The target is the organic hydroperoxide resistance protein.

Target sequence: MSIKSAVYTAHAHTTGGRTGTSKTDDGRLEVTLDTPKAMGGNDGPGTNPEQLFAAGYSACFLGALKAVARGEKVKIPDEATIDASVSFGENANEGAKGFNIAVELKVTLPGFDKAQAEDLVHKAHEVCPYSNATRGNVDVKLSVA

Starting binder sequence: SNKSPKEIEEEFEHMRLQHKFVYQELLGAKADVEANGKSEQSKKSLDKYSIGIDNFAKDADEMAKDKEEYGKKAQKRVEEMRALLAEIRNL

This is the structural model for those sequences.
Amino acid sequence: MSIKSAVYTAHAHTTGGRTGTSKTDDGRLEVTLDTPKAMGGNDGPGTNPEQLFAAGYSACFLGALKAVARGEKVKIPDEATIDASVSFGENANEGAKGFNIAVELKVTLPGFDKAQAEDLVHKAHEVCPYSNATRGNVDVKLSVA
Amino acid sequence: SNKSPKEIEEEFEHMRLQHKFVYQELLGAKADVEANGKSEQSKKSLDKYSIGIDNFAKDADEMAKDKEEYGKKAQKRVEEMRALLAEIRNL
């Protein structure tokens, strides 16, 4: 079991896959999906699962950074940012099939020296739900700007 | 422009991945139409991938100028995707 019990459950309804729509039951997220030209799609204005993953992971990771910093009585500045990159490609795992993703999270922490920032980033990576979900299966590269 | 053999190989491999992805999406669309019938969404999906397949045809023709064997292989995959697309539209 990945969790002991659920605190919150989000619900999404998706039709058409990468060429359709996805909408949450509460209307907070409503998107049209298109496949980018690089993947052989129509290159329309809709989003894609890679962008959604990048947005979700970067938001989650910044939250984890703030939580870790709070426990150490350090404040994350309002100017702090995470630049996430999510790559799509053929699965490179030995014996694997299909496609996979790889992630880079580039963290900017104004006012922190590199060693301090790297320590916080490492600790955030230990507790972030997306980091726990990806560990051992998806390459996640962490860096400090 | 004169592409190196390595650049041609990398481009051809990238085309293979694009073709593999779209072909799998078309097979998914076929299964959906077979199970649920045609819909506004299935038509929209096929129209969207048709645009990409047309771009693949142009890319395959350009590849043939660089390496005829690779261009012909790419053109054959495009023909297969178009045939599958037409099959789905006629279900």

All structures and effects described here come from comparing computed predictions, and none is measured.

## Design 1: Arginine to lysine

The mutation p.Arg82Lys replaces a residue in binder helix 3 that has no steady contact with the target. Predicted binding is essentially unchanged. Lysine keeps the positive charge and likewise finds no partner, so the starting sequence remains the working design.

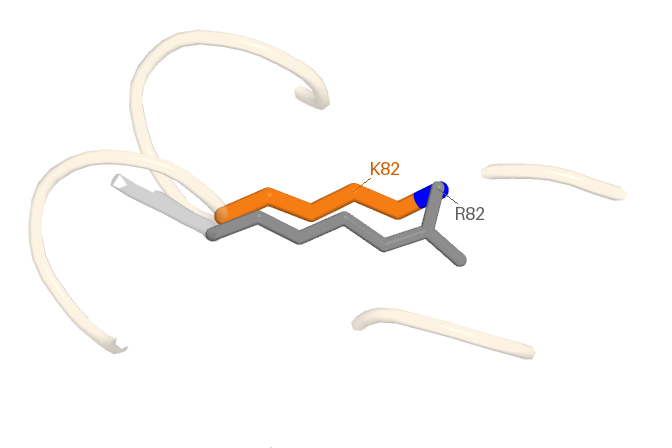
Close-up of p.Arg82Lys, with the old side chain gray and the new one orange; target residues, blue in these views, are too distant to appear here. Dashes in these pictures mark polar contacts in a single prediction; the text follows the consensus of the predictions, so the two can differ.

## Design 2: Isoleucine in helix 2

Binder Ile51 rests against target Asn42, and p.Ile51Gly removes its side chain. The design underperforms in silico and is set aside. It has no reliable placement on the target, so its contacts cannot be read. Glycine may cost both the packing against Asn42 and some helix stability.

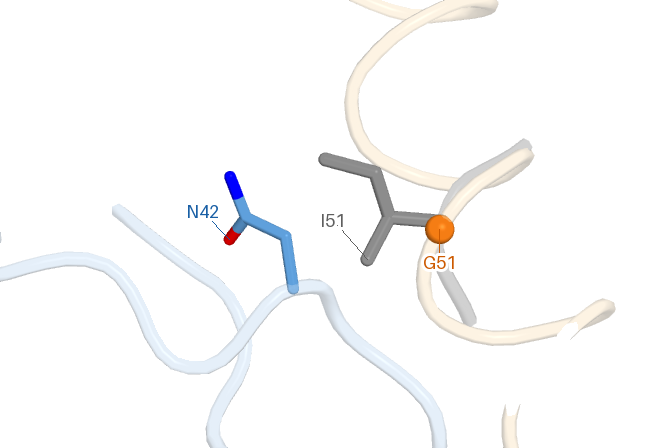
The p.Ile51Gly site beside target Asn42.

## Design 3: Positions 28, 35 and 63

The combination p.Gly28Ala + p.Ala35Gln + p.Met63Leu alters two residues in helix 1 and one in helix 2, none in lasting contact with the target. The modelled interaction holds level. The replacements also stay out of the interface, which probably explains the indifference, and they are not kept.

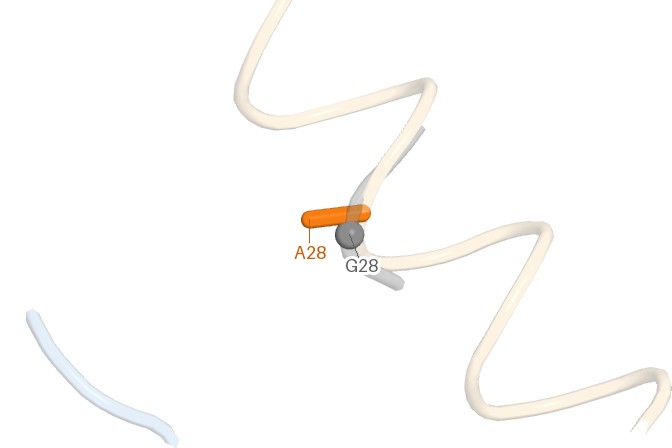
The p.Gly28Ala site, with no target residue near enough to draw.

## Design 4: Positions 20, 25 and 52

In p.Lys20Arg + p.Glu25Gln + p.Gly52Leu, the most engaged residue is binder Lys20, which forms a salt bridge with target Glu90 and leans on target Phe99. Binder Glu25 only grazes target Arg18, and binder Gly52 just reaches target Gly40 and Gly41.

Predicted binding is much weaker, and the design is dropped. No dependable complex emerges. Leucine could crowd the target's glycine pair, but its effect cannot be separated from those of the other mutations.

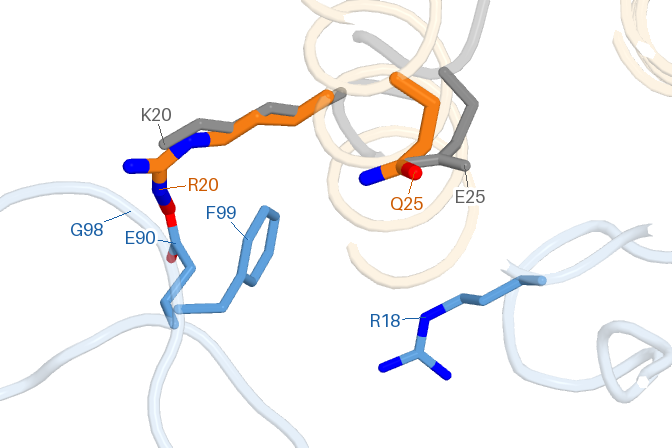
The mutations p.Lys20Arg + p.Glu25Gln, with target Arg18, Glu90 and Phe99.

## Design 5: Positions 22, 41 and 49

The set p.Val22Tyr + p.Gln41Ala + p.Tyr49Asn spans helices 1 and 2. Binder Val22 touches target Gly40. Binder Gln41 lies against target Gly16 and hydrogen-bonds to the backbone of target Thr19, while binder Tyr49 covers target Thr19 and Thr35 and hydrogen-bonds to the latter.

In silico, the result is on a par with the working design, which stays. Ala41 loses its contacts and Asn49 merely brushes Thr19, while binder Phe21 leaves Thr35 and binder Phe56 leaves Gly40. In return, Tyr22 spans target Gly40 and Gly41, binder His14 bonds to the backbone of target Ala38, and binder Gln18 gains the backbone of target Lys37 and packing against Met39. Gains and losses plausibly cancel.

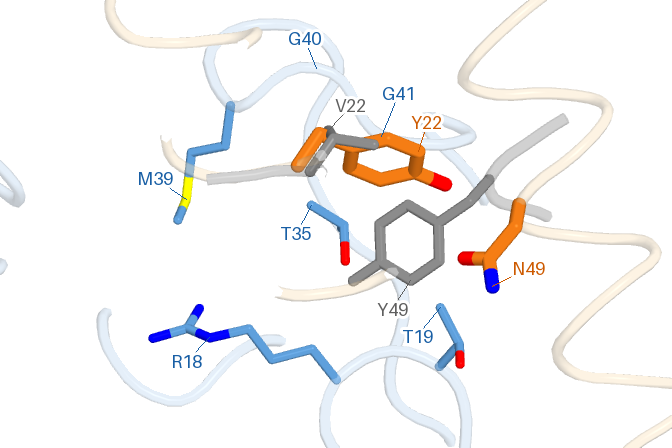
The mutations p.Val22Tyr + p.Tyr49Asn, with target Thr19, Thr35, Gly40 and Gly41.

## Design 6: Glycine in helix 2

On its own, p.Gly52Gln adds a long polar side chain where the binder skims target Gly40 and Gly41. The modelled interaction gets far weaker, and the mutation is discarded. The binder can no longer be placed with confidence. Glycine lets a helix approach another backbone closely, so lack of room is a likely cause, and one that also fits the leucine in design 4.

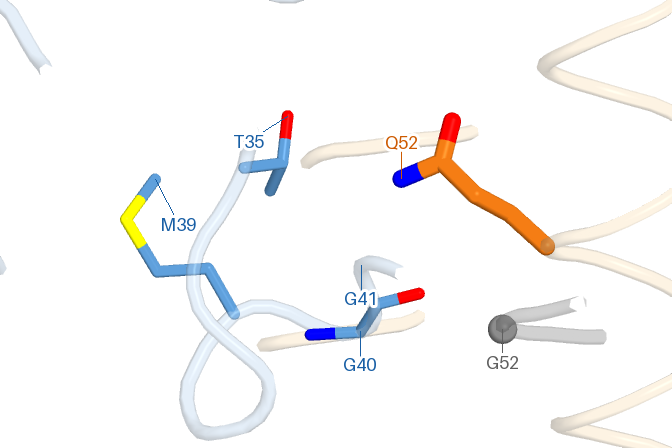
The p.Gly52Gln site with target Thr35, Met39, Gly40 and Gly41.

## Design 7: Glutamine to tyrosine

With p.Gln41Tyr, an aromatic ring replaces the binder amide that touches target Gly16 and bonds to the backbone of target Thr19. This design underperforms in silico and is not retained. Its docking is uncertain. Since alanine is tolerated here in design 5, albeit alongside other mutations, the ring's bulk may matter more than the missing hydrogen bond.

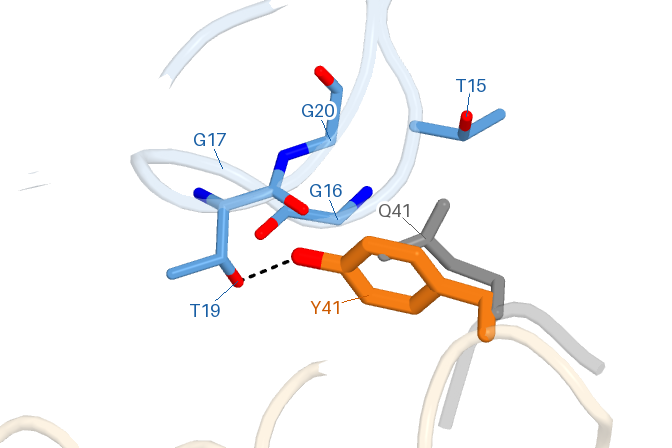
The p.Gln41Tyr site with target Thr15, Gly16 and Thr19.

## Design 8: The middle of helix 1

The mutations p.Leu17Lys + p.Lys20Arg + p.Phe21Ile fall on one helical face. Binder Leu17 and Lys20 both meet target Glu90, and Lys20 also touches target Phe99. Binder Phe21 nestles among target Arg18, Thr35, Met39, Phe88 and Phe99.

Predicted binding weakens sharply, so the working design stands. No trustworthy arrangement remains to inspect. Branched isoleucine may fill the largely hydrophobic site poorly compared with a flat ring, although no single mutation can be blamed.

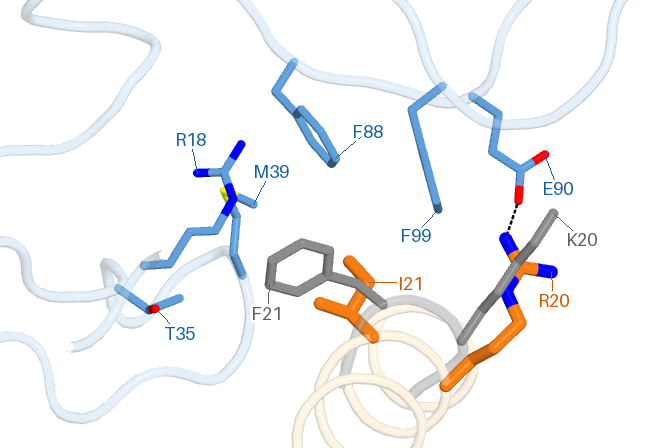
The mutations p.Lys20Arg + p.Phe21Ile, with target Met39, Phe88, Glu90 and Phe99.

## Design 9: Lysine to leucine

The mutation p.Lys48Leu changes a helix 2 residue that hydrogen-bonds to the backbones of target Thr19 and Leu33, forms a salt bridge with target Asp34, and lies along target Thr19 and Asn42. The design underperforms badly in silico and is abandoned. Its position on the target is unresolved. Leucine has neither the charge nor the hydrogen-bond donor of lysine's side chain, so it probably forfeits this whole polar network.

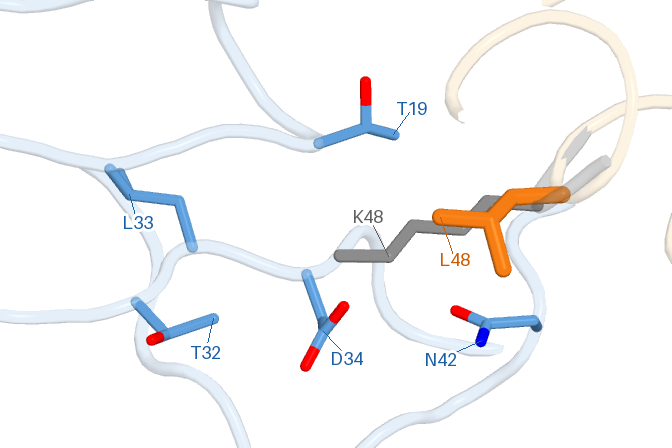
The p.Lys48Leu site with target Thr19, Leu33, Asp34 and Asn42.

## Design 10: Along helix 2

Successive helical turns change in p.Ser45Gln + p.Tyr49Phe + p.Gly52Ile. Binder Ser45 and Tyr49 hydrogen-bond to target Thr19 and Thr35, respectively, and binder Gly52 sits by the target's glycine pair. The modelled interaction becomes much weaker, and none of the mutations is kept. Without a credible bound structure, the cause stays open. Two hydroxyl groups are gone, but bulk at position 52 could suffice, as design 6 suggests.

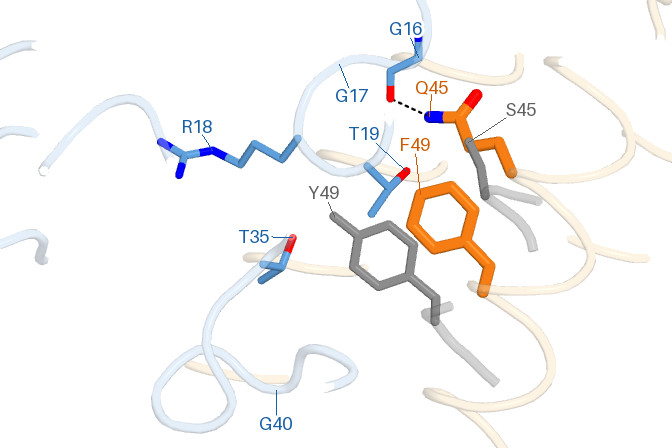
The mutations p.Ser45Gln + p.Tyr49Phe, with target Arg18, Thr19 and Thr35.

## Design 11: Arginine to methionine

In helix 3, p.Arg77Met replaces a charged residue that has no regular target partner. The design outperforms the starting sequence in silico by a wide margin and becomes the working design.

Met77 makes no steady target contact either, yet the interface shifts. Binder His14 bonds to the backbone of target Ala38, and binder Gln18 bonds to that of target Lys37 and presses against target Met39. Binder Tyr49 releases target Thr35, and binder Phe56 releases target Gly40. Methionine may alter how the helices settle together. Similar gains appear in design 5 without a net benefit, however, so these contacts are at best a partial explanation.

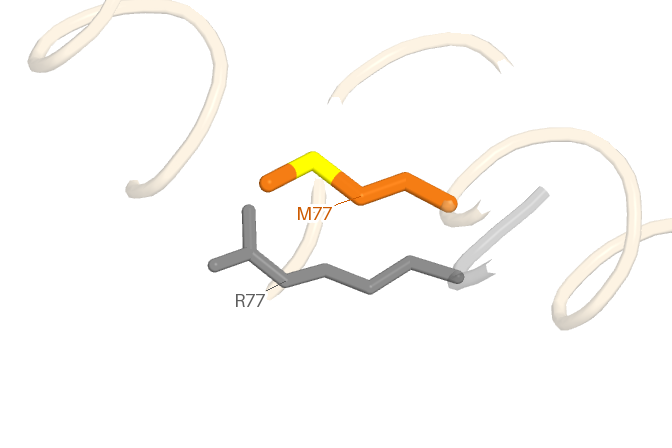
The p.Arg77Met site, with no target residue in drawing range.

## Design 12: Early in helix 1

The mutation p.Glu11Ala removes a binder charge that lies outside the interface. Predicted binding stays about the same. Ala11 is no more engaged than the glutamate, suggesting that this side chain matters little to recognition, and the working design keeps Glu11.

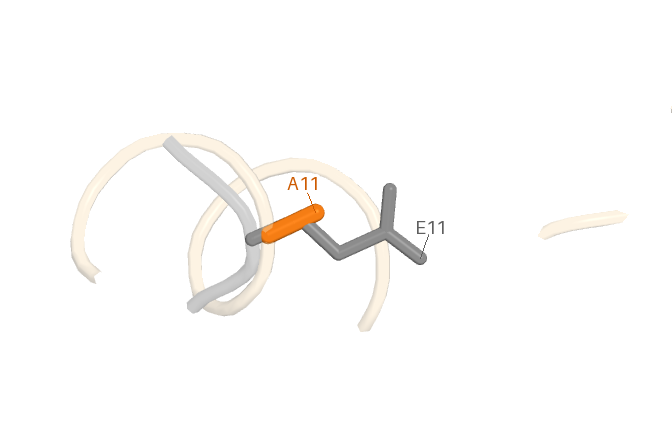
The p.Glu11Ala site, with no target residue close by.

## Design 13: Positions 18, 20 and 48

The combination p.Gln18Ile + p.Lys20Arg + p.Lys48Ala changes three polar binder residues. Gln18 bonds to the backbones of target Lys37 and Ala38, Lys20 pairs with target Glu90, and Lys48 links target Thr19, Leu33 and Asp34.

The modelled interaction gets weaker, and the design is passed over. Arg20 preserves the salt bridge and the contact with target Phe99. Ile18 only rests on target Ala38 and Met39, and Ala48 only on target Asn42. Binder Arg16 loses its salt bridge to Glu90, binder Glu13 is no longer near that like charge, and binder Gln41 leaves target Thr15. The lost polar bonds are the likeliest cost.

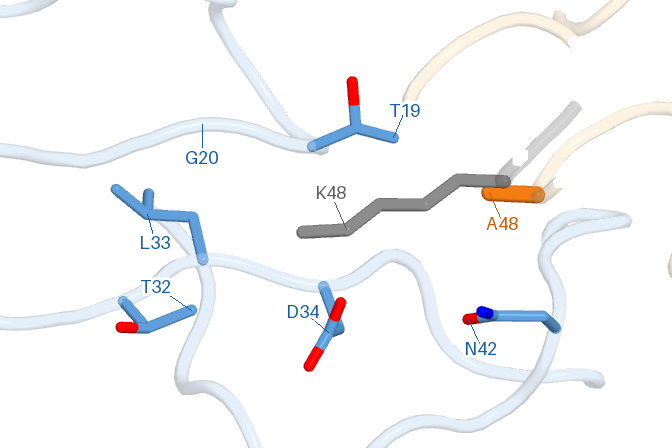
The p.Lys48Ala site with target Thr19, Leu33, Asp34 and Asn42.

## Design 14: Glutamine to leucine

Alone, p.Gln18Leu replaces the binder residue that bonds to the target backbone at Lys37 and Ala38 and lies across Ala38, Met39 and Gly40. Predicted binding is weaker, so glutamine stays. Leu18 retains only Met39, and binder Arg16 and Glu13 again disengage from target Glu90. As with isoleucine, a hydrocarbon seems unable to stand in for an amide that satisfies the loop's backbone groups.

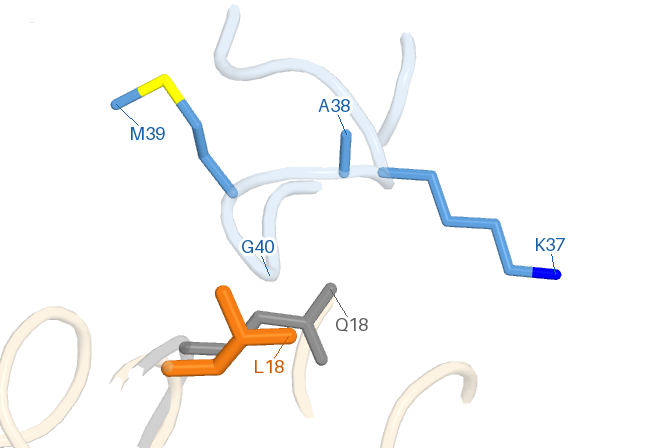
The p.Gln18Leu site with target Lys37, Ala38, Met39 and Gly40.

## Design 15: Positions 63, 68 and 82

The set p.Met63Leu + p.Glu68Pro + p.Arg82Lys affects residues in helices 2 and 3 that do not steadily touch the target. The design performs much like the working design in silico and is not adopted. No new contacts form. Proline is perhaps tolerated because it falls near the start of helix 3, where its missing backbone hydrogen matters least.

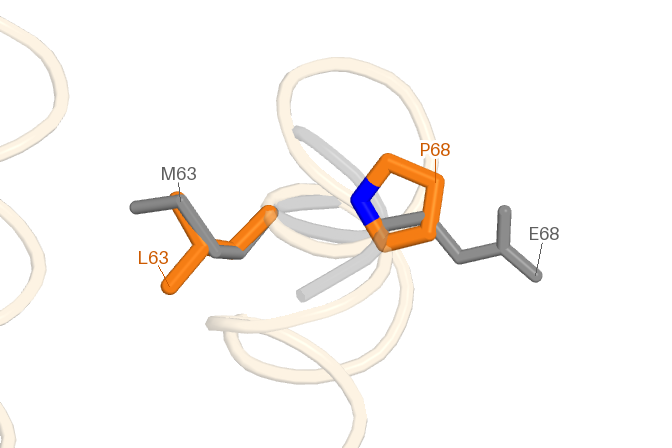
The mutations p.Met63Leu + p.Glu68Pro, with no target residue near enough to show.

## Design 16: Positions 18, 48 and 59

In p.Gln18Phe + p.Lys48Thr + p.Asp59Glu, binder Gln18 and Lys48, both bonded to the target backbone, change together with binder Asp59, which forms a salt bridge with target Lys37. Much weaker predicted binding rules the design out. The complex is too uncertain to assign contacts. Phenylalanine lacks the amide and threonine lacks lysine's reach and charge, which fits earlier losses, though the longer acid at position 59 may contribute.

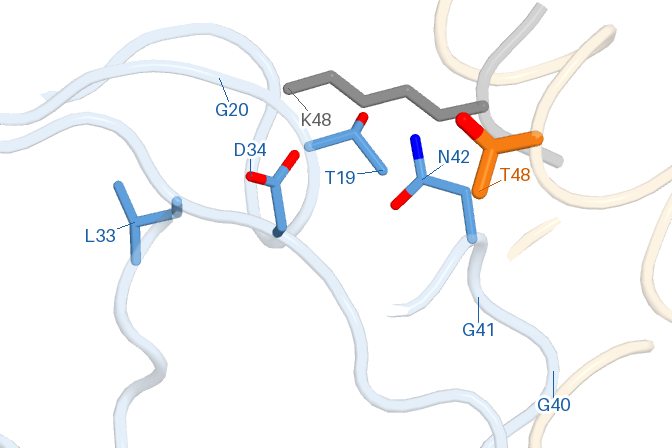
The p.Lys48Thr site with target Thr19, Leu33, Asp34 and Asn42.

## Design 17: A loop and helix 3

The mutations p.Lys38Leu + p.Met77Arg + p.Arg82Lys involve binder residues with no sustained target contact. The modelled interaction gets far weaker, and the working design is retained.

The new residues remain outside the interface, but the shifts of design 11 reverse. Binder His14 and Gln18 lose their added contacts, while binder Tyr49 and Phe56 regain target Thr35 and Gly40, respectively. The return of Arg77 is the probable cause, since p.Arg82Lys is neutral in design 1, although p.Lys38Leu is not tested alone.

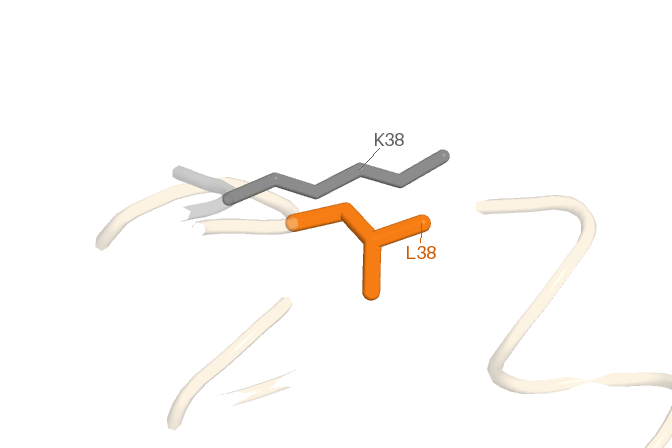
The p.Lys38Leu site, with no target residue nearby.

## Design 18: One position in each helix

The combination p.Gly28Ala + p.Lys58Glu + p.Ala74Val changes three binder residues that lack steady target partners. Predicted binding is stronger, and this becomes the working design. The new side chains also lack such partners, so contacts do not explain the gain. Alanine may steady helix 1 and valine may improve internal packing, but no mutation is isolated, and p.Gly28Ala also occurs in the neutral design 3.

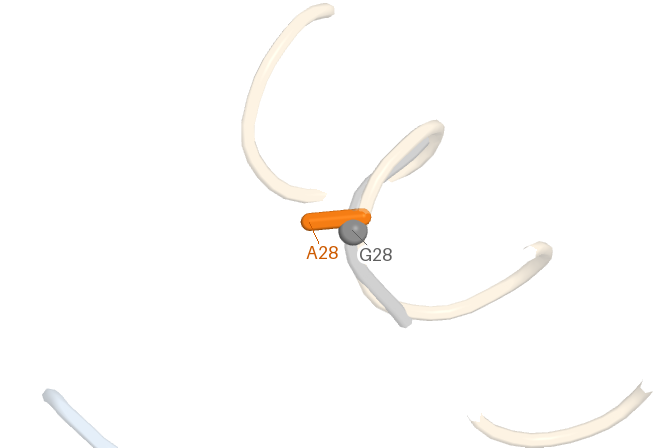
The p.Gly28Ala site, too far from the target for its residues to be drawn.

## Design 19: Tyrosine to glutamine

The mutation p.Tyr49Gln removes a binder ring that now rests only on target Thr19. The design underperforms in silico, and tyrosine is kept. Gln49 finds no stable contact, and binder Gln41 loses its bond to the Thr19 backbone. The ring may help seat this part of helix 2. Asparagine also largely gives up this packing in design 5, where the accompanying mutations may compensate.

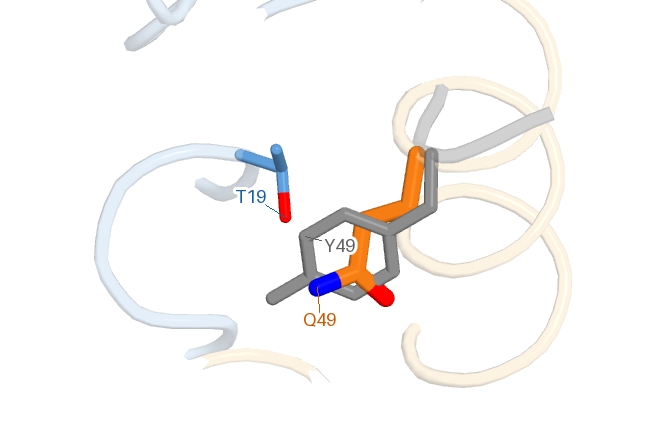
The p.Tyr49Gln site beside target Thr19.

## What the predictions favor

The best overall is design 18, which carries p.Gly28Ala + p.Lys58Glu + p.Ala74Val + p.Arg77Met and far outperforms the starting binder in silico.

Final binder sequence: SNKSPKEIEEEFEHMRLQHKFVYQELLAAKADVEANGKSEQSKKSLDKYSIGIDNFAEDADEMAKDKEEYGKKVQKMVEEMRALLAEIRNL

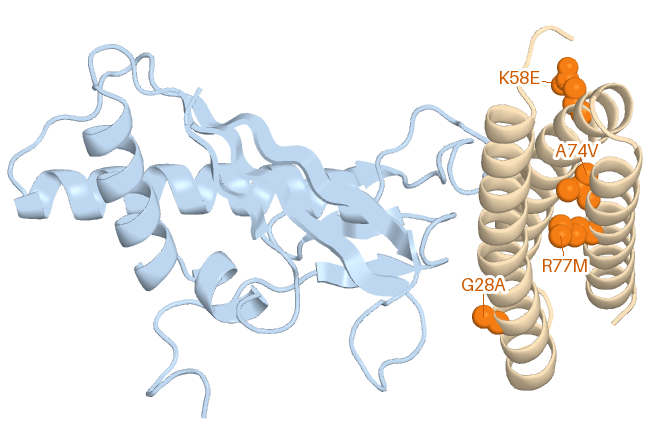
The whole final complex, with the target pale blue, the binder pale orange and side chains that differ from the start as orange spheres.

The predictions favor two binder helices laid across the target's loops and neighboring strands, an interface modelled with confidence. Helix 1 is best served by an amide at position 18, which joins His14 in bonding to the target backbone around Lys37 and Ala38. It also keeps basic residues at 16 and 20 for target Glu90, and an aromatic ring at 21 for target Met39, Phe88 and Phe99, though these three choices are not tested singly.

On helix 2, the predictions favor lysine at 48 for target Asp34 and the nearby backbone, tyrosine at 49 against target Thr19, isoleucine at 51 against target Asn42, and glycine at 52. Binder Gln41, Ser45, Asn55 and Asp59 add polar links to target Thr19, Gly41 and Lys37.

The predictions disfavor bulk at binder position 52, tyrosine at 41, glycine at 51, and side chains at 18 or 48 that cannot make the original polar bonds. Beyond the interface, they strongly prefer methionine to arginine at 77. Both predicted gains come from keeping the contact residues and changing the scaffold that presents them.